The binder covered a helical patch on a HAD family hydrolase, where valine, alanine and leucine side chains lay beside a tryptophan and a proline, bordered by arginines and a few other polar residues. Every structure and outcome here was computed, not measured.

Target sequence: MPAAALFDVDGTLLDTNYLHTIAWAEALAQFGHTPPMARIHGSIGMGGDHLLDHVLGDDRDRGQDEEISAAHQVLFARLWPNLRAFASAAELLRQVRDRGWRVVLASSASARDLAVMRRVLDAEDAIDDATGADDVDATKPAPDLVEAALAKAGAEPGEAVFIGDTLWDVEAAVRSHVRCVAVLSGGFGERALRAAGALEVHADVGELLARLDTSVLGRP

Starting minibinder, 90 residues: MKEDLKKLVKLLKKLLKSSSNSKLAKKFIKAAKKLLKKQIKNVTLNIVLRSMIELGISIGSPSDEEEKIFRIPQLEFYKEYIEDKFNIKV

Backbone model:
């Protein structure tokens, strides 16, 4: 049975959560919505439909949702030149793969954004497969992305580890019965990540790499 | 407005094939600016047009890798947005 390491991208491998936050804030402002930046950031990692529910609430005019999401996409594309991989991100993927894990990207990003992010990450030799937002129903509960990544890996939940940075990553992993390793690099707090069910918490992928032998990722 | 969008998309398709052509870039920028002057109600199209102008001005920027990784995919995305949103076929 293959062992799988399922990696989120935004806030985990690439330093993008605040780029998304700014792009959403600008998109929302174009339609007259100015929620606090902290609320927008706290919703990063969800699919766009869930993000708008969380940021704008249930009593909004949903007729604007598609246009707000389109505005976010074109505004985020303006920020593609600011994409940066976290230090050690590519090397972590290589080391995890070298230890016998299948490496699958499990991203909420569109296929278009994910393609650019993969070029910036520059670790194609260490990536066995990928899922993005276009591979799942954007209106489904968070488990759908983890389940799609498991299917691509050919792995059972007990033989997989999810690596992410948000409360939504941890929740999706827990609901899928997959162990979750969290990083702080996305701006979510350690106490909240542990309370949500994160098995391990590291400052960033560099710290995880440095401690890889003692983590659940040390061996399949 | 649809005819002006068709012209813009056609120019962009030519520019994507020959991105260092400054004459094509000038025509592309002019077409995008003409559309902006029309007080377009579509908020996202205004963002796209402004972004296209910035990208058109930057043709011949310092790095082939920046062009391949970012600028060309940005322009292709913006072209696809216009084609899909406004049913443009050129």
């Amino acid at each position: 049975m293959p062992a799988a390491a399922l990696f989120d991208v935004d806030g985990t491998l690439l330093d993008t959560n605040y780029l998304h936050t700014i792009a959403w804030a600008e998109a929302l402002a174009q339609f007259g919505h100015t929620p606090p930046m902290a609320r927008i950031h706290g919703s990063i990692g969800m699919g766009g439909d869930h993000l708008l529910d969380h940021v704008l609430g249930d009593d909004r005019d949903r007729g604007q949702d598609e246009e707000i999401s389109a505005a976010h996409q074109v505004l985020f594309a303006r920020l593609w030149p600011n994409l940066r991989a976290f230090a050690s991100a590519a090397e972590l993927l290589r080391q995890v793969r070298d230890r016998g894990w299948r490496v699958v990207l499990a991203s909420s990003a569109s296929a278009r954004d994910l393609a650019v992010m993969r070029r910036v990450l520059d670790a194609e030799d260490a990536i066995d497969d990928a899922t993005g937002a276009d591979d799942v129903d954007a209106t489904k509960p968070a488990p759908d992305l983890v389940e799609a990544a498991l299917a691509k890996a050919g792995a059972e939940p007990g033989e997989a580890v999810f690596i992410g940075d948000t409360l939504w990553d941890v929740e999706a992993a827990v609901r899928s019965h997959v162990r979750c390793v969290a990083v702080l690099s996305g701006g979510f707090g350690e106490r909240a990540l542990r309370a949500a069910g994160a098995l391990e918490v590291h400052a960033d992928v560099g710290e995880l790499l440095a401690r890889l032998d003692t983590s659940v990722l040390g061996r399949p | 407005m649809k005819e002006d969008l068709k012209k813009l998309v056609k120019l962009l398709k030519k520019l994507l094939k020959s991105s260092s052509n400054s004459k094509l870039a000038k025509k592309f920028i002019k077409a995008a600016k003409k559309l902006l002057k029309k007080q377009i109600k579509n908020v996202t199209l205004n963002i796209v047009l402004r972004s296209m102008i910035e990208l058109g001005i930057s043709i011949g920027s310092p790095s082939d890798e920046e062009e391949k990784i970012f600028r060309i995919p940005q322009l292709e995305f913006y072209k696809e947005y216009i084609e899909d949103k406004f049913n443009i076929k050129v």

Binder helix 3 lay against target Gln30, Val74, Leu75 and Arg78, while helix 4 reached from target Val74 across Trp80 to Arg112 and Val116. All mutations were made in the binder.

## Round 1: positions 44 and 76

Thr44Val replaced a residue resting on target Val74, and Glu76Gln one with no lasting target contact. With these mutations, recognition was predicted to improve, and the variant became the running best. Val44 touched target Glu67, Ala70, Ala71 and Val74, while Gln76 remained unengaged. Exchanging a hydroxyl for a methyl probably suited this largely nonpolar spot, although neither mutation was tested alone.

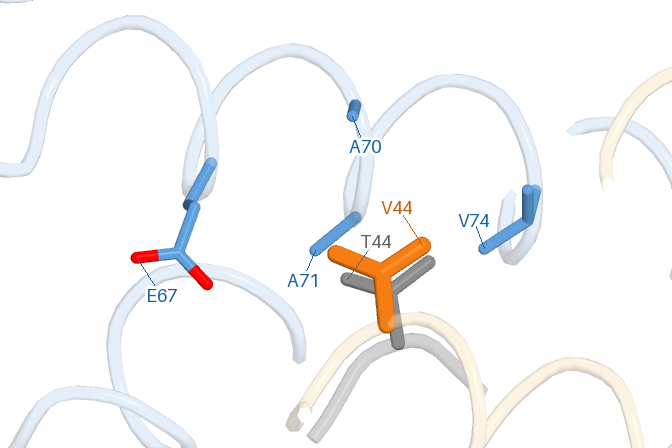
Thr44Val beside target Glu67, Ala70, Ala71 and Val74, with the old side chain gray, the new one orange and target residues blue. Here and below, any dashes link polar atoms that lie close in one sampled model; the text counts only contacts that most of the models share.

## Round 2: positions 54, 77 and 80

Glu54Ser and Glu80Asn altered the salt-bridge partners of target Arg78 and Arg112; Phe77Ile replaced a ring against target Gln73, Val74, Ala77 and Arg112. The variant was modelled as far looser than the running best, which was kept. Both bridges vanished, and Ile77 touched only target Trp80 and Arg112. Lost charge pairing and altered packing probably both mattered.

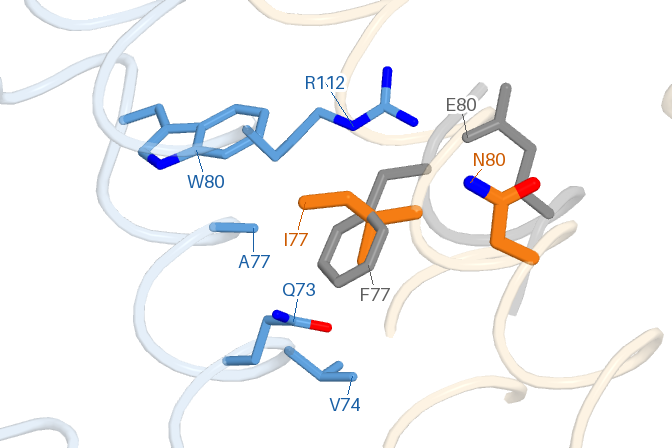
Phe77Ile and Glu80Asn with target Val74, Ala77, Trp80 and Arg112.

## Round 3: positions 47 and 70

Ile47Leu changed a contact with target Gln30, Ala71, Val74 and Leu75, and Phe70Met one with target Trp80, Pro81, Val116 and Val120. The pair lowered computed affinity and was dropped. Leu47 missed target Val74, and Met70 missed target Val120, suggesting that shape mattered even among nonpolar residues.

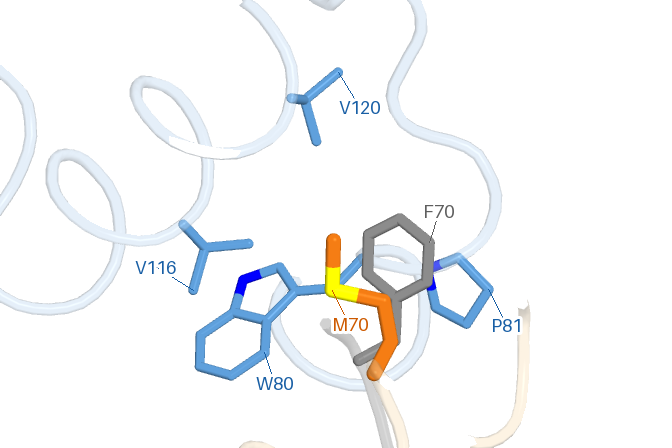
Phe70Met with target Trp80, Pro81, Val116 and Val120.

## Round 4: positions 47, 48 and 70

Ile47Asn and Phe70Ile revisited those two sites, and Val48Ala shortened a residue touching target Val74. The predicted outcome was a loss of affinity, so the running best stood. Asn47 hydrogen-bonded to target Gln30, and Ile70 retained target Trp80 and Pro81. However, Ala48 scarcely reached target Val74, and binder Tyr78 lost hold of it. Thinner coverage of that valine was a plausible cause.

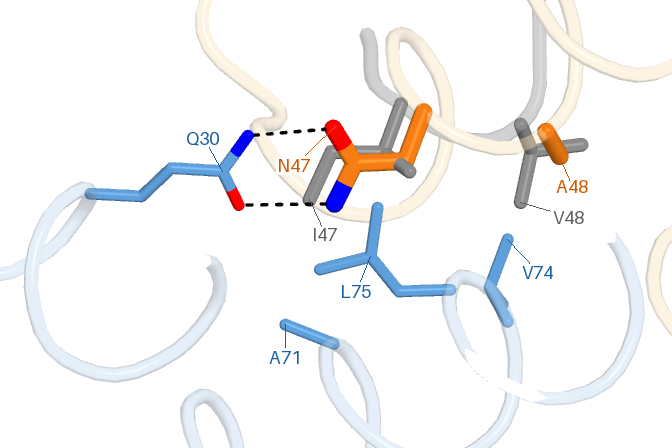
Ile47Asn and Val48Ala with target Gln30, Ala71, Val74 and Leu75.

## Round 5: positions 44, 74 and 77

Val44Phe and Phe77Glu replaced two neighbours of target Val74; Gln74Asp removed an amide that hydrogen-bonded to the target's Ala77 backbone. Binding was expected to be far poorer, and the mutations were discarded. The binder could not be placed reliably, so no contacts explained the result, though new charges beside nonpolar surface may have been costly.

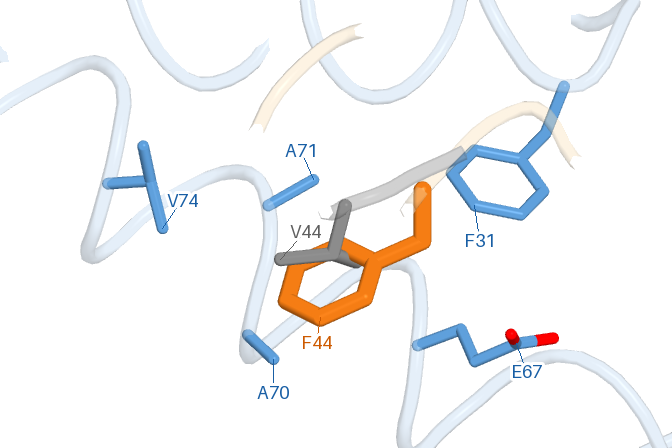
Val44Phe with target Phe31, Glu67, Ala70, Ala71 and Val74.

## Round 6: positions 44 and 51

Val44Trp enlarged the residue over target Ala70 and Ala71, and Ser51Trp replaced a hydrogen-bond partner of target Arg78. Thus modified, the binder fell sharply in predicted affinity and was set aside. Trp44 lay on target Gln30 and Leu75, and Trp51 on target Val74, Leu75 and Arg78, while binder Val43 lost its contacts. The bulky rings apparently displaced helix 3.

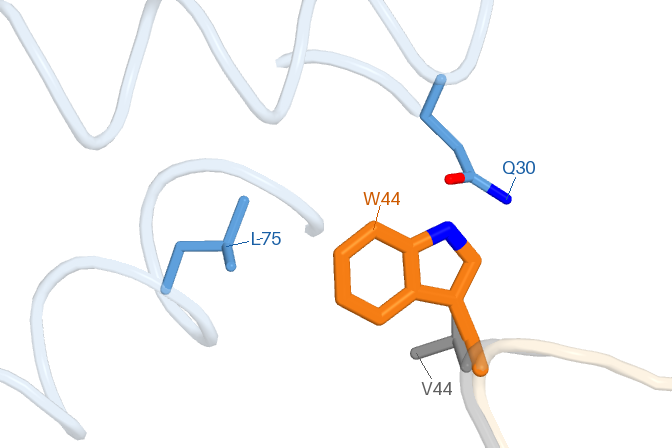
Val44Trp with target Gln30 and Leu75, the old binder superimposed on the new pose.

## Round 7: positions 44 and 78

Val44Ser shrank the same contact with the target's alanines, and Tyr78Phe changed a residue hydrogen-bonded to the backbone of target Val74 and Arg78. Recognition was predicted to deteriorate, and neither was kept. Ser44 bonded to the target's Ala71 backbone but gave up valine's packing; Phe78 still packed but made no hydrogen bonds. Either loss could have been responsible.

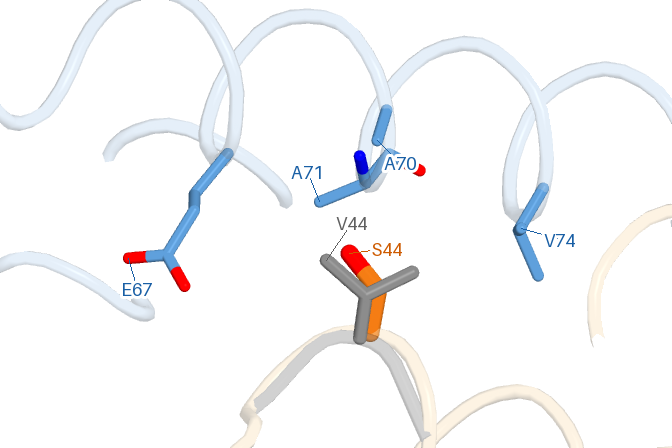
Val44Ser with target Glu67, Ala70, Ala71 and Val74.

## Round 8: positions 70, 74 and 77

Phe70Lys and Gln74Tyr changed two residues against target Trp80 and Pro81, and Phe77Gln removed the ring over target Val74 and Ala77. Modelled binding was much looser than for the running best, which remained. Lys70 only grazed target Pro81, and Gln77 touched just target Trp80 and Arg112. Tyr74 spread across target Ala77, Arg78, Trp80 and Pro81, but seemingly could not compensate for two lost phenylalanines.

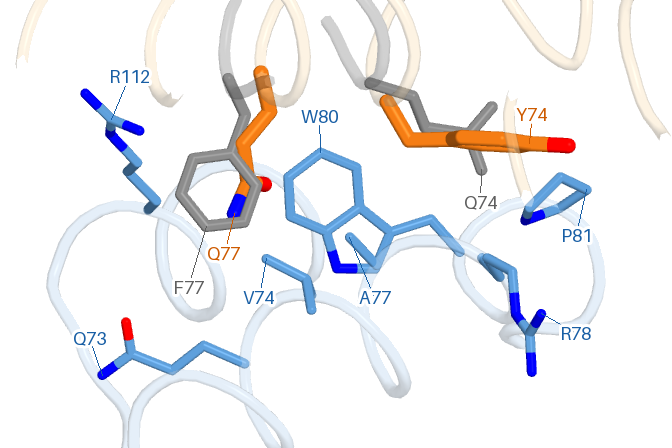
Phe77Gln and Gln74Tyr with target Val74, Ala77, Arg78, Trp80, Pro81 and Arg112.

## Round 9: positions 44, 51 and 70

Val44Thr restored threonine beside target Val74, Ser51Asp replaced the hydroxyl bonded to target Arg78, and Phe70Leu removed a ring on target Trp80 and Pro81. Together they greatly lowered computed affinity and were rejected. Thr44 hydrogen-bonded to target Gln30, Asp51 touched the arginine without a salt bridge, and Leu70 made only glancing contact. The binder appeared to have shifted into a poorer fit.

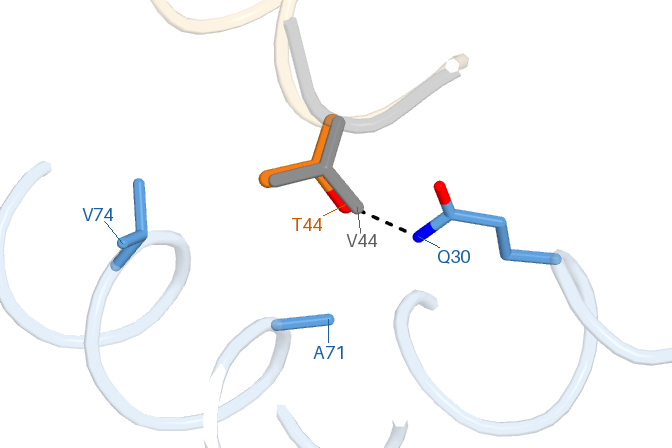
Val44Thr with target Gln30, Ala71 and Val74, the old binder superimposed on the new pose.

## Round 10: positions 47, 70 and 73

Ile47Asp put a charge where isoleucine had touched target Gln30, Ala71, Val74 and Leu75; Phe70Ile and Pro73Met changed two neighbours of target Trp80. The prediction was a gain of affinity, and all three entered the running best. Asp47 hydrogen-bonded to target Gln30, Ile70 rested on target Trp80 and Pro81, and Met73 reached target Trp80 and Val116. Binder Glu66 also gained a salt bridge to target Arg119.

Ile70 and a bond to target Gln30 had also appeared in round 4, so they did not guarantee a gain. Methionine may have covered surface vacated by phenylalanine while suiting the helix better than proline, but its effect was not isolated.

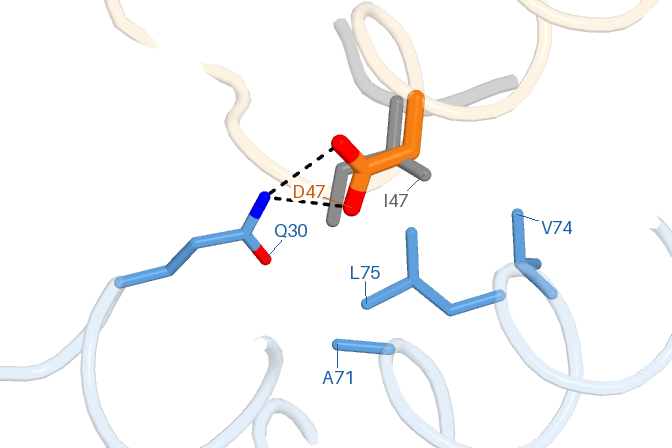
Ile47Asp with target Gln30, Ala71, Val74 and Leu75.

## Round 11: positions 44 and 54

Val44Leu lengthened the residue on target Ala70, Ala71 and Val74, and Glu54Val replaced the partner of target Arg78. Binding was expected to be poorer, and the pair was dropped. Leu44 traded target Ala70 for Leu75, while Val54 made no persistent contact. The missing salt bridge and rearranged packing were both likely costs.

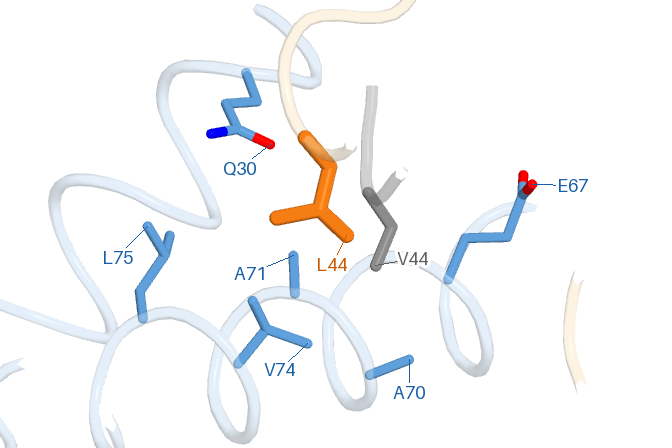
Val44Leu with target Ala70, Ala71, Val74 and Leu75.

## Round 12: positions 44, 54 and 73

Val44Phe and Glu54Asp altered those same contacts, and Met73Glu replaced a residue on target Trp80 and Val116. Through these mutations predicted affinity fell steeply, leaving the running best in place. No dependable arrangement emerged to explain why. As in round 5, a large ring at position 44 had accompanied a new charge near nonpolar surface.

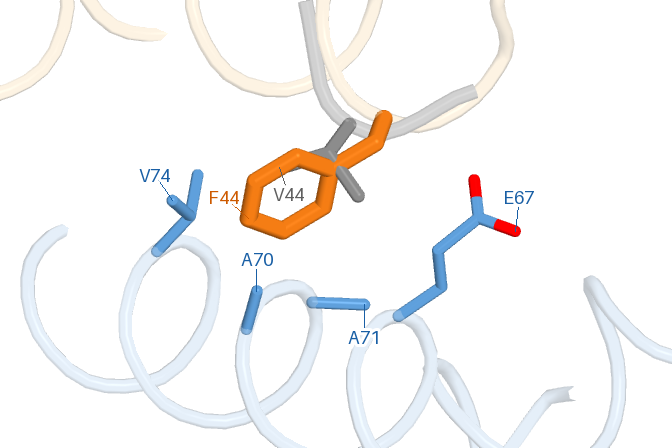
Val44Phe with target Glu67, Ala70, Ala71 and Val74, the variant superimposed on the earlier design's pose.

## Round 13: positions 47, 66 and 74

Asp47Glu, Glu66Arg and Gln74Tyr changed the polar partners of target Gln30, Arg119 and the Ala77 backbone, respectively. Recognition was predicted to deteriorate severely, and none was retained. The binder's placement was too uncertain for contacts to be read, though repulsion between binder Arg66 and target Arg119 was one possible cause.

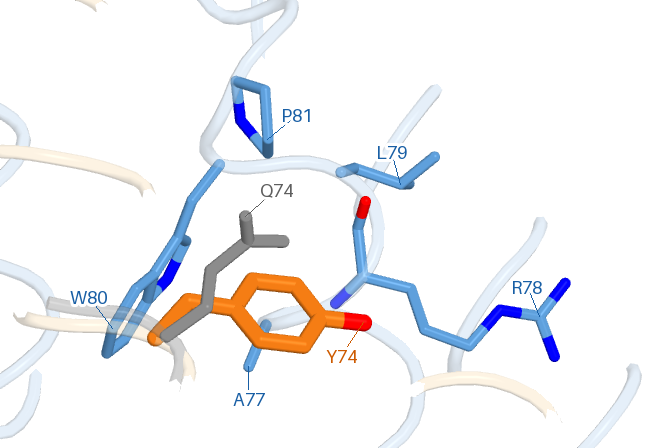
Gln74Tyr with target Ala77, Arg78, Leu79, Trp80 and Pro81.

## Round 14: positions 69, 77 and 80

Ile69Met changed a residue against target Arg119, Phe77Tyr added a hydroxyl to the ring spanning target Gln73 to Trp80, and Glu80Arg reversed the charge paired with target Arg112. The variant was computed to bind more loosely than the running best and was discarded. Met69 kept its contact, Tyr77 lost target Gln73, and Arg80 sat close to target Arg112, probably turning attraction into repulsion.

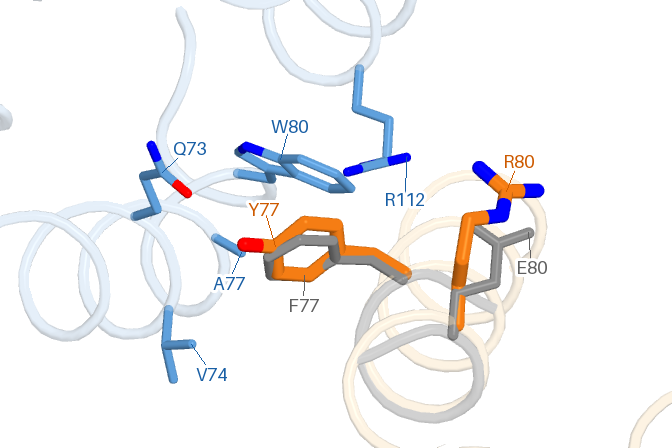
Phe77Tyr and Glu80Arg with target Gln73, Val74, Ala77, Trp80 and Arg112.

## Round 15: positions 47 and 78

Asp47Gln replaced the hydrogen-bond partner of target Gln30, and Tyr78Phe again removed the hydroxyl bonded to the target's backbone. They lowered modelled affinity and were not adopted. Gln47 touched target Leu75 and Arg78 but no longer bonded to Gln30, and Phe78 packed without hydrogen bonds. Lost polar anchoring was a likely reason, consistent with round 7.

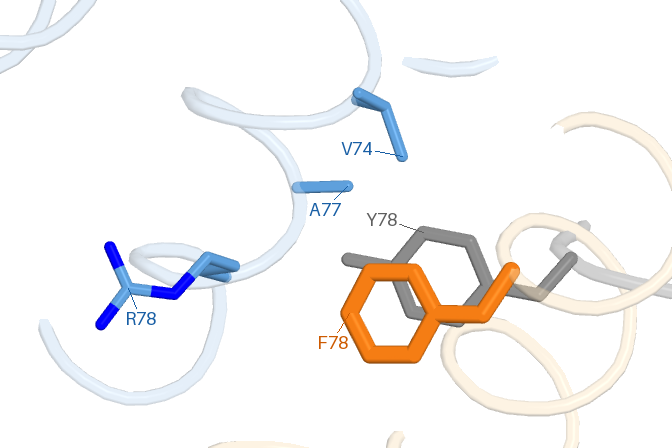
Tyr78Phe with target Val74, Ala77 and Arg78.

## What the target wants from a binder

The best design overall came from round 10 and carried Thr44Val, Ile47Asp, Phe70Ile, Pro73Met and Glu76Gln. It was predicted to bind far better than the starting design, with a confidently modelled interface.

Final sequence: MKEDLKKLVKLLKKLLKSSSNSKLAKKFIKAAKKLLKKQIKNVVLNDVLRSMIELGISIGSPSDEEEKIIRIMQLQFYKEYIEDKFNIKV

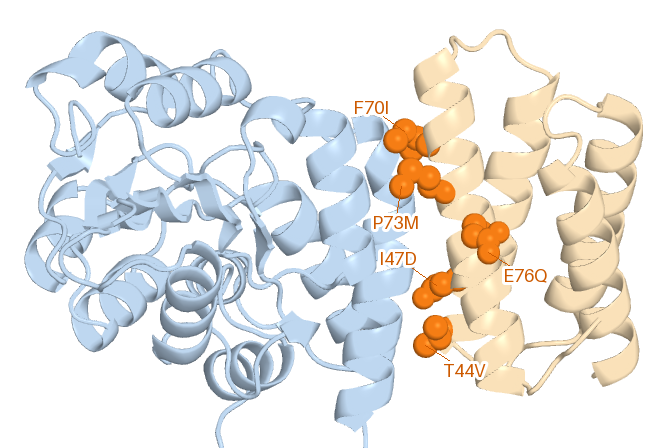
The final complex, with the target pale blue, the binder pale orange and side chains differing from the start as orange spheres.

Because mutations always came in groups, preferences at single positions remained inferences. On binder helix 3, the predictions favored compact valines at 44 and 48 around target Val74, Asp47 bonded to target Gln30, and a small serine at 51. On helix 4, they favored nonpolar Ile70 and Met73 together against target Trp80, a phenyl ring at 77, and Gln74 and Tyr78 hydrogen-bonded to the target's backbone. Around this core, binder glutamates at 54, 66 and 80 paired with target Arg78, Arg119 and Arg112, respectively.

The predictions disfavored combinations that put larger or polar residues at binder position 44, put charged or strongly polar ones at 70, 73 or 77, removed the Tyr78 hydroxyl, or neutralized or reversed the acids facing the target's arginines.